# Tuning a minibinder against a Triticeae Maf-like protein

Target, a Maf-like protein from Triticeae: DTWNPRKQQDYLTASDQSLRTVQNPQLSSAREEPDMASSSNNSPSFKIILGSSSPARRAILSDMGYEFATMSADIDERAIRREKPEELVKALAEAKADAIKLNLVDGCADRDIRDPPTLLITSDQVVVSKGVIRERPRSMEEAREFIKAYSGDRALAVNYVLLTNLSTGATKGGWDIPEICFHHIPVEFIEEVVKEGDMTCVAGGLKLTHPSVLPFIKELVGTADGVRGLPRELTEKLIRESLEVNS

Starting minibinder, 69 residues: SKEEKKEMVKNFKEKIPELIKFLEEFIEEARKSPKYEDEYEYLKKQVEELIKMLKKWQKIVEKLEKELQ

Predicted starting complex, target first:
């Protein structure tokens, strides 16, 4: 068994961050209105925009020590279809970046995105189980079927993170695919989870980092932050690569 | 399978009490901290709901354990 106390603590830490974010979004270090900021751990001469409305992604980026503004990408995600999950999340992250770039051209921030350079972060995640992309369940019955599919089996959280340097137009991106292995989940637990409703209103039909899910998890290959939607190590790597001037 | 259920029961019996203890300690620390003053009641409500669900899990585990004997 690869599940150990350190991974359990990582899950509890991630769950605590989620609880704090839901409790008071205004206490997040990210502002709702754009405020171009640079990371204290990197060059002071760059800014970050997080192109996501996800509270989890915002919390993760803030915990990594970055200051950033947030922007939402209003795209029709259902209009973007790809058979392969890796291609789908890449296409969605690219579409979000394109939409945000158009909003910046139409907005009043054009003069500030080139000096210092501004990095736009967009991303997307889908859950895959038994080779099937599991989107948001359309009903309680579908949620039951998704959770039954996880029982005694594996699910993948397929992430793509895209960095767009708005000064140069250059992009850097990458995939992170944590794998969650589940114990057998008796039907009595499935019924209680579906009855709650809150846990099944997400892509994949189960909030995988919710503390009540932890006993179902046999193994996590990857990180809790990757499961939550923003893989920390990949994001830091892409930020560094987006700022490099020598090759 | 019966072996998979036995493994799950063992895992739940070990993990659920740890989670409840963690949540109880967390909310007690939040009660004492001025940092959480404005949001404490909301946070307490969320944590209490979670503990109630974990206690339901404990009862289900106890029932399943007896059935597996």
């Amino acid at each position: 068994d690869t599940w150990n106390p350190r991974k359990q603590q990582d899950y509890l830490t991630a769950s605590d961050q989620s609880l704090r974010t839901v409790q008071n979004p205004q206490l997040s270090s990210a502002r709702e209105e754009p405020d171009m900021a640079s990371s204290s751990n990197n060059s002071p001469s760059f800014k970050i925009i997080l192109g996501s409305s996800s509270p989890a992604r915002r919390a993760i980026l803030s915990d990594m020590g970055y200051e950033f503004a947030t922007m939402s990408a209003d795209i029709d995600e259902r209009a973007i279809r790809r058979e392969k999950p890796e291609e789908l999340v890449k296409a969605l992250a690219e579409a979000k970046a394109d939409a945000i770039k158009l909003n910046l051209v139409d907005g009043c921030a054009d003069r500030d995105i080139r000096d210092p350079p501004t990095l736009l972060i967009t991303s997307d995640q889908v859950v895959v189980s038994k080779g099937v992309i599991r989107e948001r369940p359309r009903s309680m019955e579908e949620a039951r079927e998704f959770i039954k599919a996880y029982s005694g089996d594996r699910a993948l959280a397929v992430n793509y993170v895209l960095l767009t340097n708005l000064s140069t137009g250059a992009t850097k991106g990458g995939w992170d695919i944590p794998e969650i292995c589940f114990h057998h989940i008796p039907v009595e637990f499935i019924e209680e989870v579906v009855k709650e409703g809150d846990m099944t209103c997400v892509a994949g039909g189960l909030k995988l980092t919710h503390p009540s899910v932890l006993p179902f998890i046999k193994e996590l290959v990857g990180t809790a932050d990757g499961v939550r939607g923003l893989p920390r190590e990949l994001t830091e790597k892409l930020i560094r690569e987006s700022l490099e001037v020598n090759s | 399978s019966k072996e998979e259920k036995k493994e799950m029961v063992k895992n739940f019996k070990e993990k659920i009490p740890e989670l409840i203890k963690f949540l109880e300690e967390f909310i007690e620390e939040a009660r004492k901290s001025p940092k959480y003053e404005d949001e404490y009641e909301y946070l307490k409500k969320q944590v209490e709901e979670l503990i109630k669900m974990l206690k339901k899990w404990q009862k289900i585990v106890e029932k399943l354990e007896k059935e597996l004997q």

The site centered on two target stretches, H183 to M199 and P211 to I217, where F189, P215 and F216 offered a hydrophobic surface near the acidic E188, E192 and E196. The binder lay against it with helices 1 and 2. All structures and outcomes here are predictions from a structural model, unverified by experiment.

## Round 1: F12L

With F12L installed, the design was predicted to be an inferior binder. F12, on helix 1, had rested against target F189, P215 and F216, and the mutant could not be placed reliably. Leucine is still hydrophobic, so the site probably needed the ring's size or flat face.

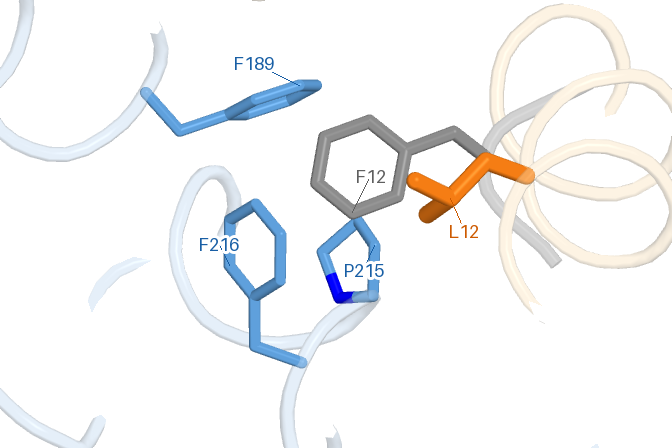
Binder F12L near target F189, P215 and F216, with the old side chain gray, the new one orange and target residues blue. The close-ups each come from a single predicted structure, whose polar contacts are dashed; the text follows the consensus of the predictions, so the two can differ.

## Round 2: K56A

Computed affinity after K56A stood below that of the parent sequence. K56, on helix 2, had formed a salt bridge with target E192. Alanine cannot pair charges, a plausible reason for the drop, although the variant's binding position was uncertain.

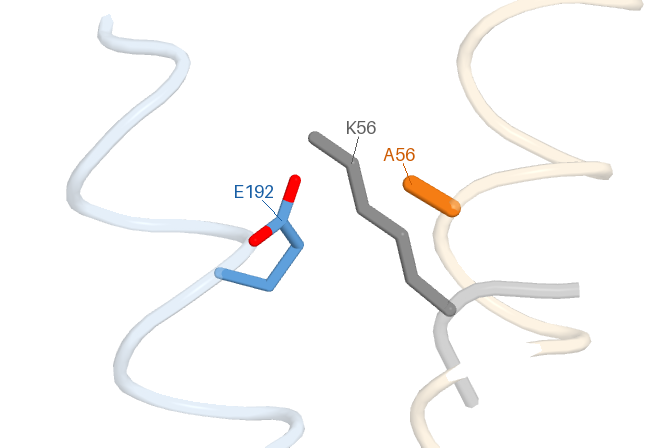
Binder K56A beside target E192.

## Round 3: N11W and E39L

When the binder took on N11W and E39L, its predicted engagement was impaired. N11, on helix 1, had touched target H183 and hydrogen-bonded to the P215 backbone, while binder loop residue E39 only grazed target N24. No dependable complex emerged, so neither mutation could be singled out.

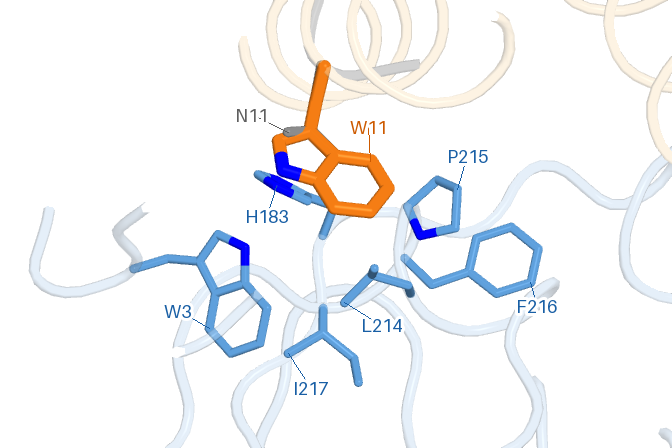
The N11W variant laid onto the earlier pose, near target H183, P215 and F216.

## Round 4: M8Q and N11E

Swapping in M8Q and N11E left a weaker binder in the model. M8, on helix 1, had covered target P186 and F189. Glutamine made that position polar, while glutamate removed the donor in N11's hydrogen bond to target P215 and added a charge. Without a trustworthy pose the cause stayed open, and the starting design remained the parent sequence.

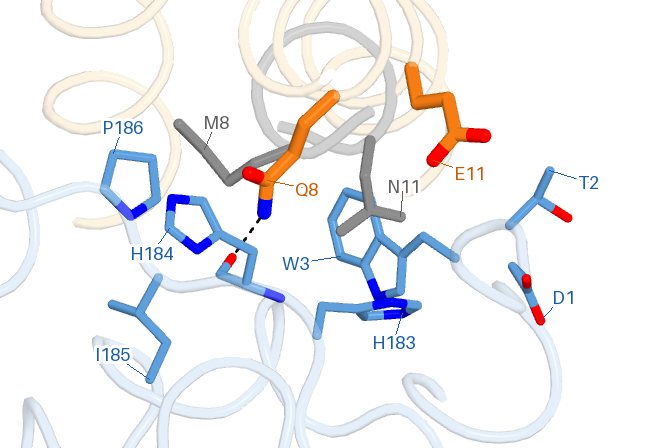
Binder M8Q and N11E near target H183, H184 and P186.

## Round 5: E7D and W57Y

The E7D/W57Y variant was expected to bind more tightly than the parent sequence. On helix 1, E7 had hardly reached target H183, whereas the shorter D7 hydrogen-bonded to it. On helix 2, Y57 kept tryptophan's contacts with target F189 and F216 and its hydrogen bond to the S212 backbone, but gave up E192 and V193. Either the new hydrogen bond or a better-fitting ring could explain the gain. Both mutations were kept.

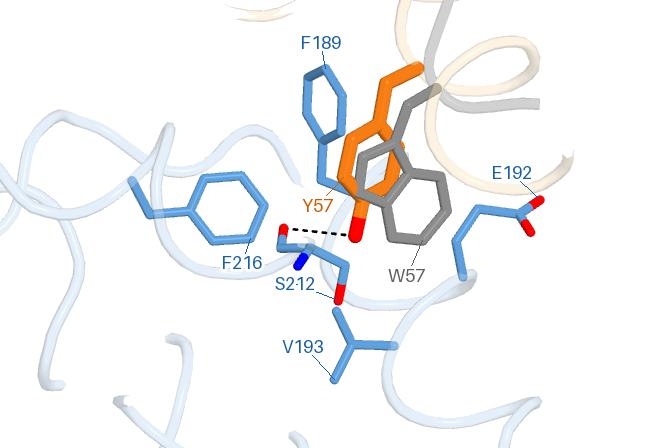
Binder W57Y among target F189, E192, V193, S212 and F216.

## Round 6: M8S and E49R

Affinity with M8S and E49R was estimated to be far higher than that of the parent sequence. S8 lost methionine's contact with target F189, but stayed against P186 and hydrogen-bonded to the H184 backbone. On helix 2, E49 had lacked a steady partner, while R49 formed salt bridges with target E196 and D198.

Reversing a negative charge beside two carboxylates makes chemical sense, but the binder also shifted, and the credit could not be divided. Both mutations went forward.

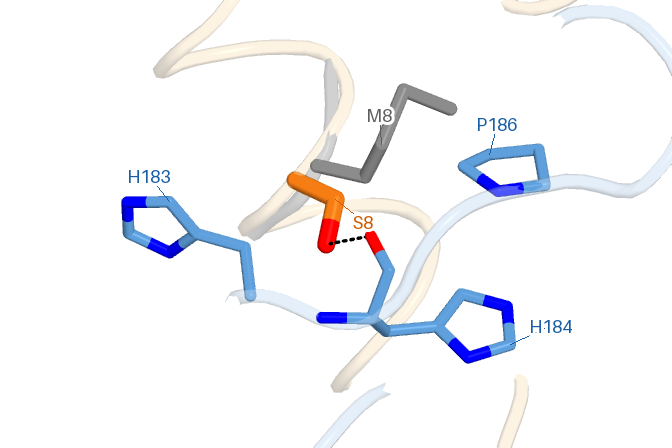
Binder M8S near target H183, H184 and P186, with the old binder laid onto the new pose.

## Round 7: L19Q and K56E

With L19Q and K56E in place, the binder was modelled as inferior. Binder L19, on helix 1, had leaned on target L214 and P215, and glutamine retained only P215. Binder K56 by now only brushed target E192, but E56 put a like charge against it. Poorer hydrophobic packing and repulsion may both have contributed.

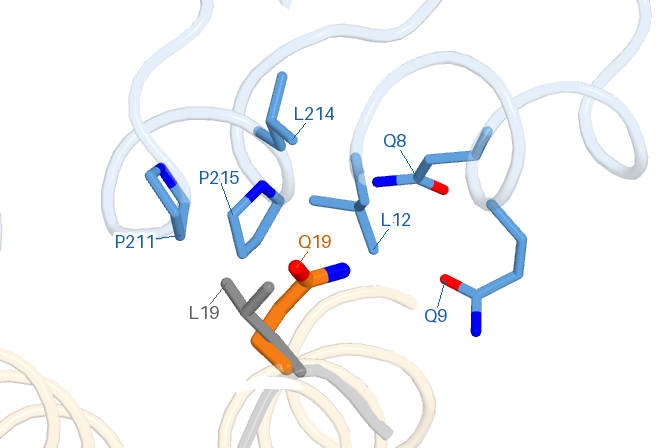
Binder L19Q near target P211, L214 and P215, with the old binder laid onto the new pose.

## Round 8: K15M and E39Y

Predicted affinity after K15M and E39Y fell below that of the parent sequence. On helix 1, M15 traded lysine's hydrogen bond to the target I217 backbone for contacts with W3 and P215. Binder position 39 switched from target K7 to R20. The pose moved, and binder N11 lost its hold on target H183 and P215, so the new packing may not have repaid what was disturbed.

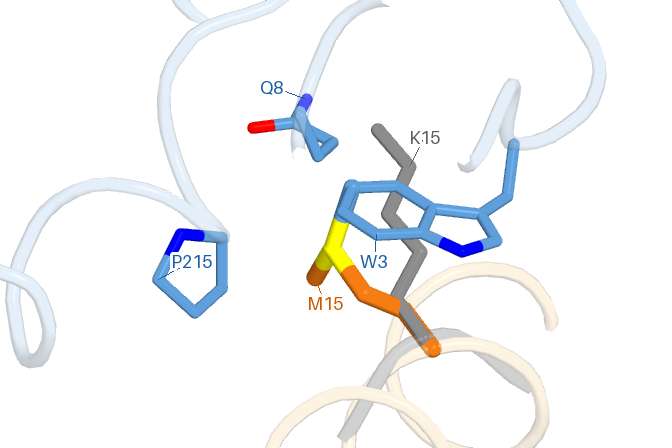
Binder K15M near target W3, Q8 and P215, with the old binder laid onto the new pose.

## Round 9: N11I and F12G

Once the binder carried N11I and F12G, its modelled engagement was severely impaired, and it had no clear placement. N11 had hydrogen-bonded to target H183 and the P215 backbone, which an isoleucine side chain cannot do. Glycine removed the whole ring that had sat against target P186, F189, P215 and F216, and may also have loosened helix 1. Round 1 made F12G the likelier cause.

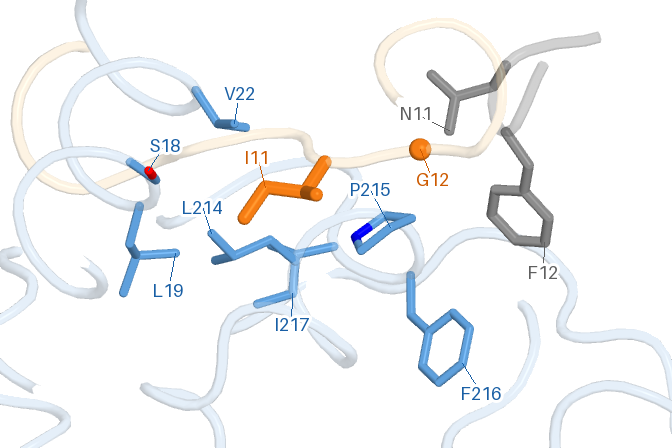
The N11I/F12G variant laid onto the earlier pose, near target L214, P215, F216 and I217.

## Round 10: K5Q and I60K

Introducing K5Q and I60K gave a much weaker binder by prediction. K5, on helix 1, had touched target P186, and I60, on helix 2, had lain against target E188 and F189. A charged lysine might sit poorly against that phenylalanine despite the nearby acids, but the complex was too uncertain to tell, and K5Q could have mattered too.

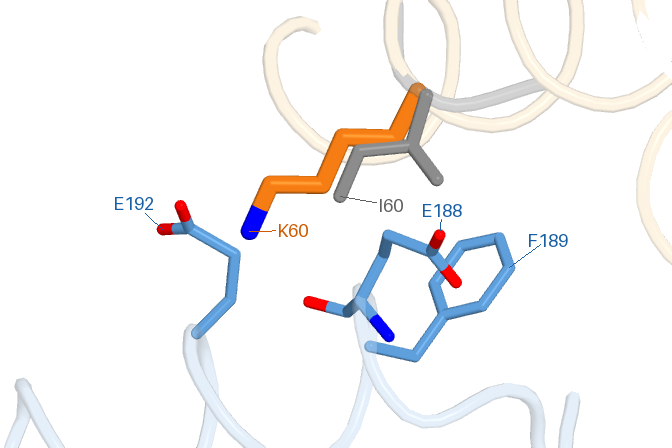
The I60K variant laid onto the earlier pose, beside target E188, F189 and E192.

## Round 11: N11I

The N11I variant was predicted to hold the target more tightly than the parent sequence. I11 gave up asparagine's hydrogen bonds but still contacted target H183. Elsewhere, binder Y36, L43 and V61 picked up target R20, L19 and F189, respectively, while binder L64 left target P186.

A compact nonpolar side chain is cheaper to bury than an amide, which may explain the gain. N11I was kept. Since round 9 had the same parent sequence, this result pointed to F12G as the source of that loss.

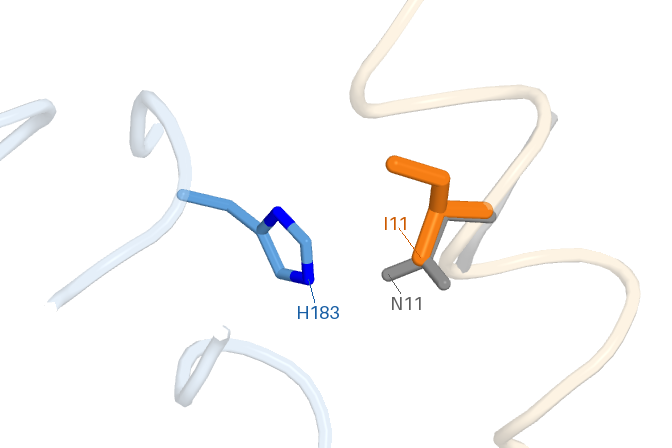
Binder N11I beside target H183, with the old binder laid onto the new pose.

## Round 12: M53N and Y57S

The M53N/Y57S variant's affinity was estimated to be far lower than that of the parent sequence. M53, on helix 2, had nestled against target V193, E196 and S212, while asparagine only skimmed the latter two. S57 kept target F189 but lost E192, F216 and S212, including the backbone hydrogen bond. Binder R49 also lost its bridge to target E196. Together, the smaller polar residues probably hollowed out the interface.

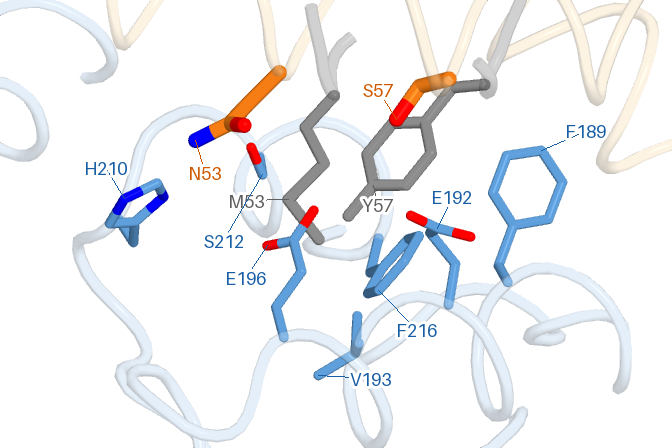
Binder Y57S and M53N among target F189, V193, E196, S212 and F216.

## Round 13: K35Q and L64M

With K35Q and L64M installed, the binder was computed to be markedly inferior. In the loop, Q35 removed a positive charge near target R20. On helix 2, M64 reached target P186 and F189 as well as E188, which leucine had already touched.

Both looked favorable locally, but binder K5, R49 and M53 lost contacts with target P186, E196 and V193, respectively. Those losses may have contributed, though they did not clearly explain so large a drop.

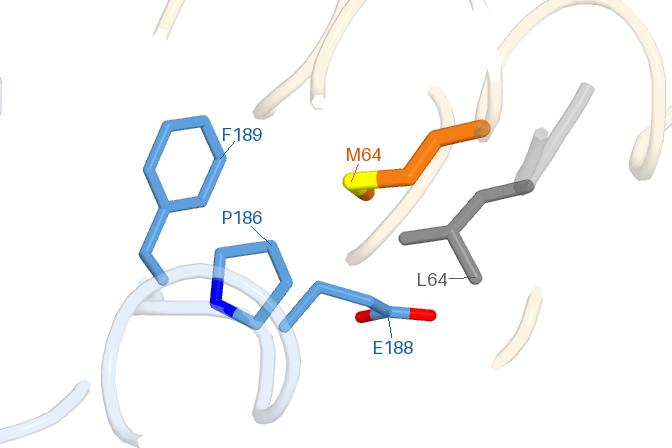
Binder L64M beside target P186, E188 and F189.

## Round 14: Y42H and L50T

Modelled affinity after Y42H and L50T, both on helix 2, stood above that of the parent sequence. H42 kept target Q23 and released N24. T50 retained leucine's contacts with target P211 and S212 and added H210, while binder L23 gained target P211. A smaller, partly polar residue may suit this histidine and serine neighborhood, though neither mutation was tested alone. Both were kept.

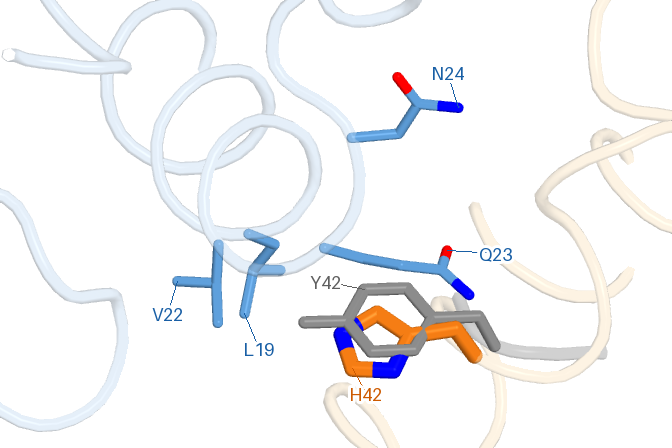
Binder Y42H near target L19, V22, Q23 and N24.

## Round 15: Y36D and H42R

When the binder took on Y36D and H42R, its predicted engagement was roughly preserved. Loop residue Y36 had touched target R20, and H42 had touched target Q23, but neither replacement found a lasting partner. Binder L23 also left target P211, and binder R49 lost its salt bridges. The contacts did not explain the level result, and the parent sequence stayed unchanged.

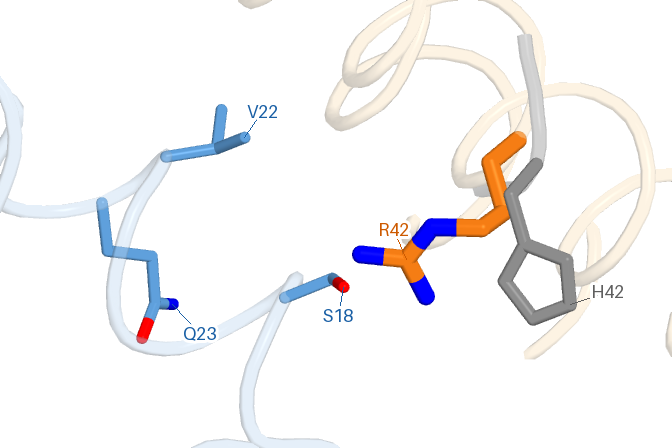
Binder H42R near target S18, V22 and Q23.

## What this target wants from a binder

The best design came from round 14 and was predicted to bind far better than the start. It carried E7D, M8S, N11I, Y42H, E49R, L50T and W57Y.

Final sequence: SKEEKKDSVKIFKEKIPELIKFLEEFIEEARKSPKYEDEYEHLKKQVERTIKMLKKYQKIVEKLEKELQ

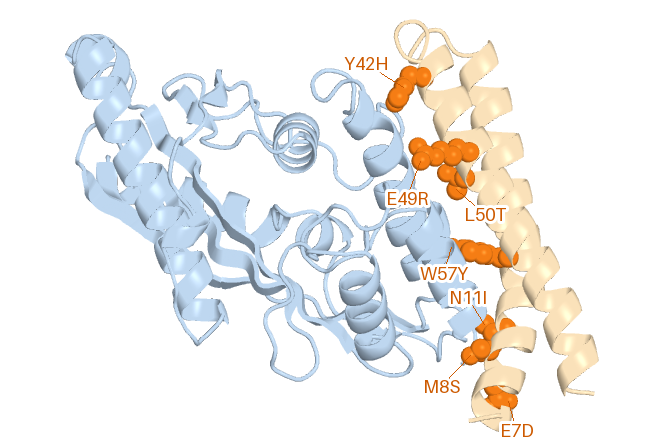
The final complex, with the target pale blue, the binder pale orange and side chains that differ from the start as orange spheres.

The predictions favored an aromatic center over target F189, P215 and F216: phenylalanine at binder position 12, and at 57 a ring such as tyrosine that could also hydrogen-bond to the target S212 backbone. Binder L19, M53 and I60 supplied the surrounding hydrophobic contact, although each was changed only alongside another mutation. At binder position 11, isoleucine was preferred to asparagine against target H183.

Around that center, the favored designs had aspartate at 7, serine at 8 for the target H184 backbone, histidine at 42 and threonine at 50 beside target H210 to S212. Arginine at 49 faced target E196 and D198. All of these arrived in pairs, and round 15 suggested that the arginine's salt bridges were not indispensable.

The predictions disfavored shrinking binder F12, making 53 and 57 small and polar together, and removing the lysine at 56 near target E192. More tentatively, they argued against polar replacements at binder positions 19 and 60, and against extra local packing that came at the expense of established contacts elsewhere.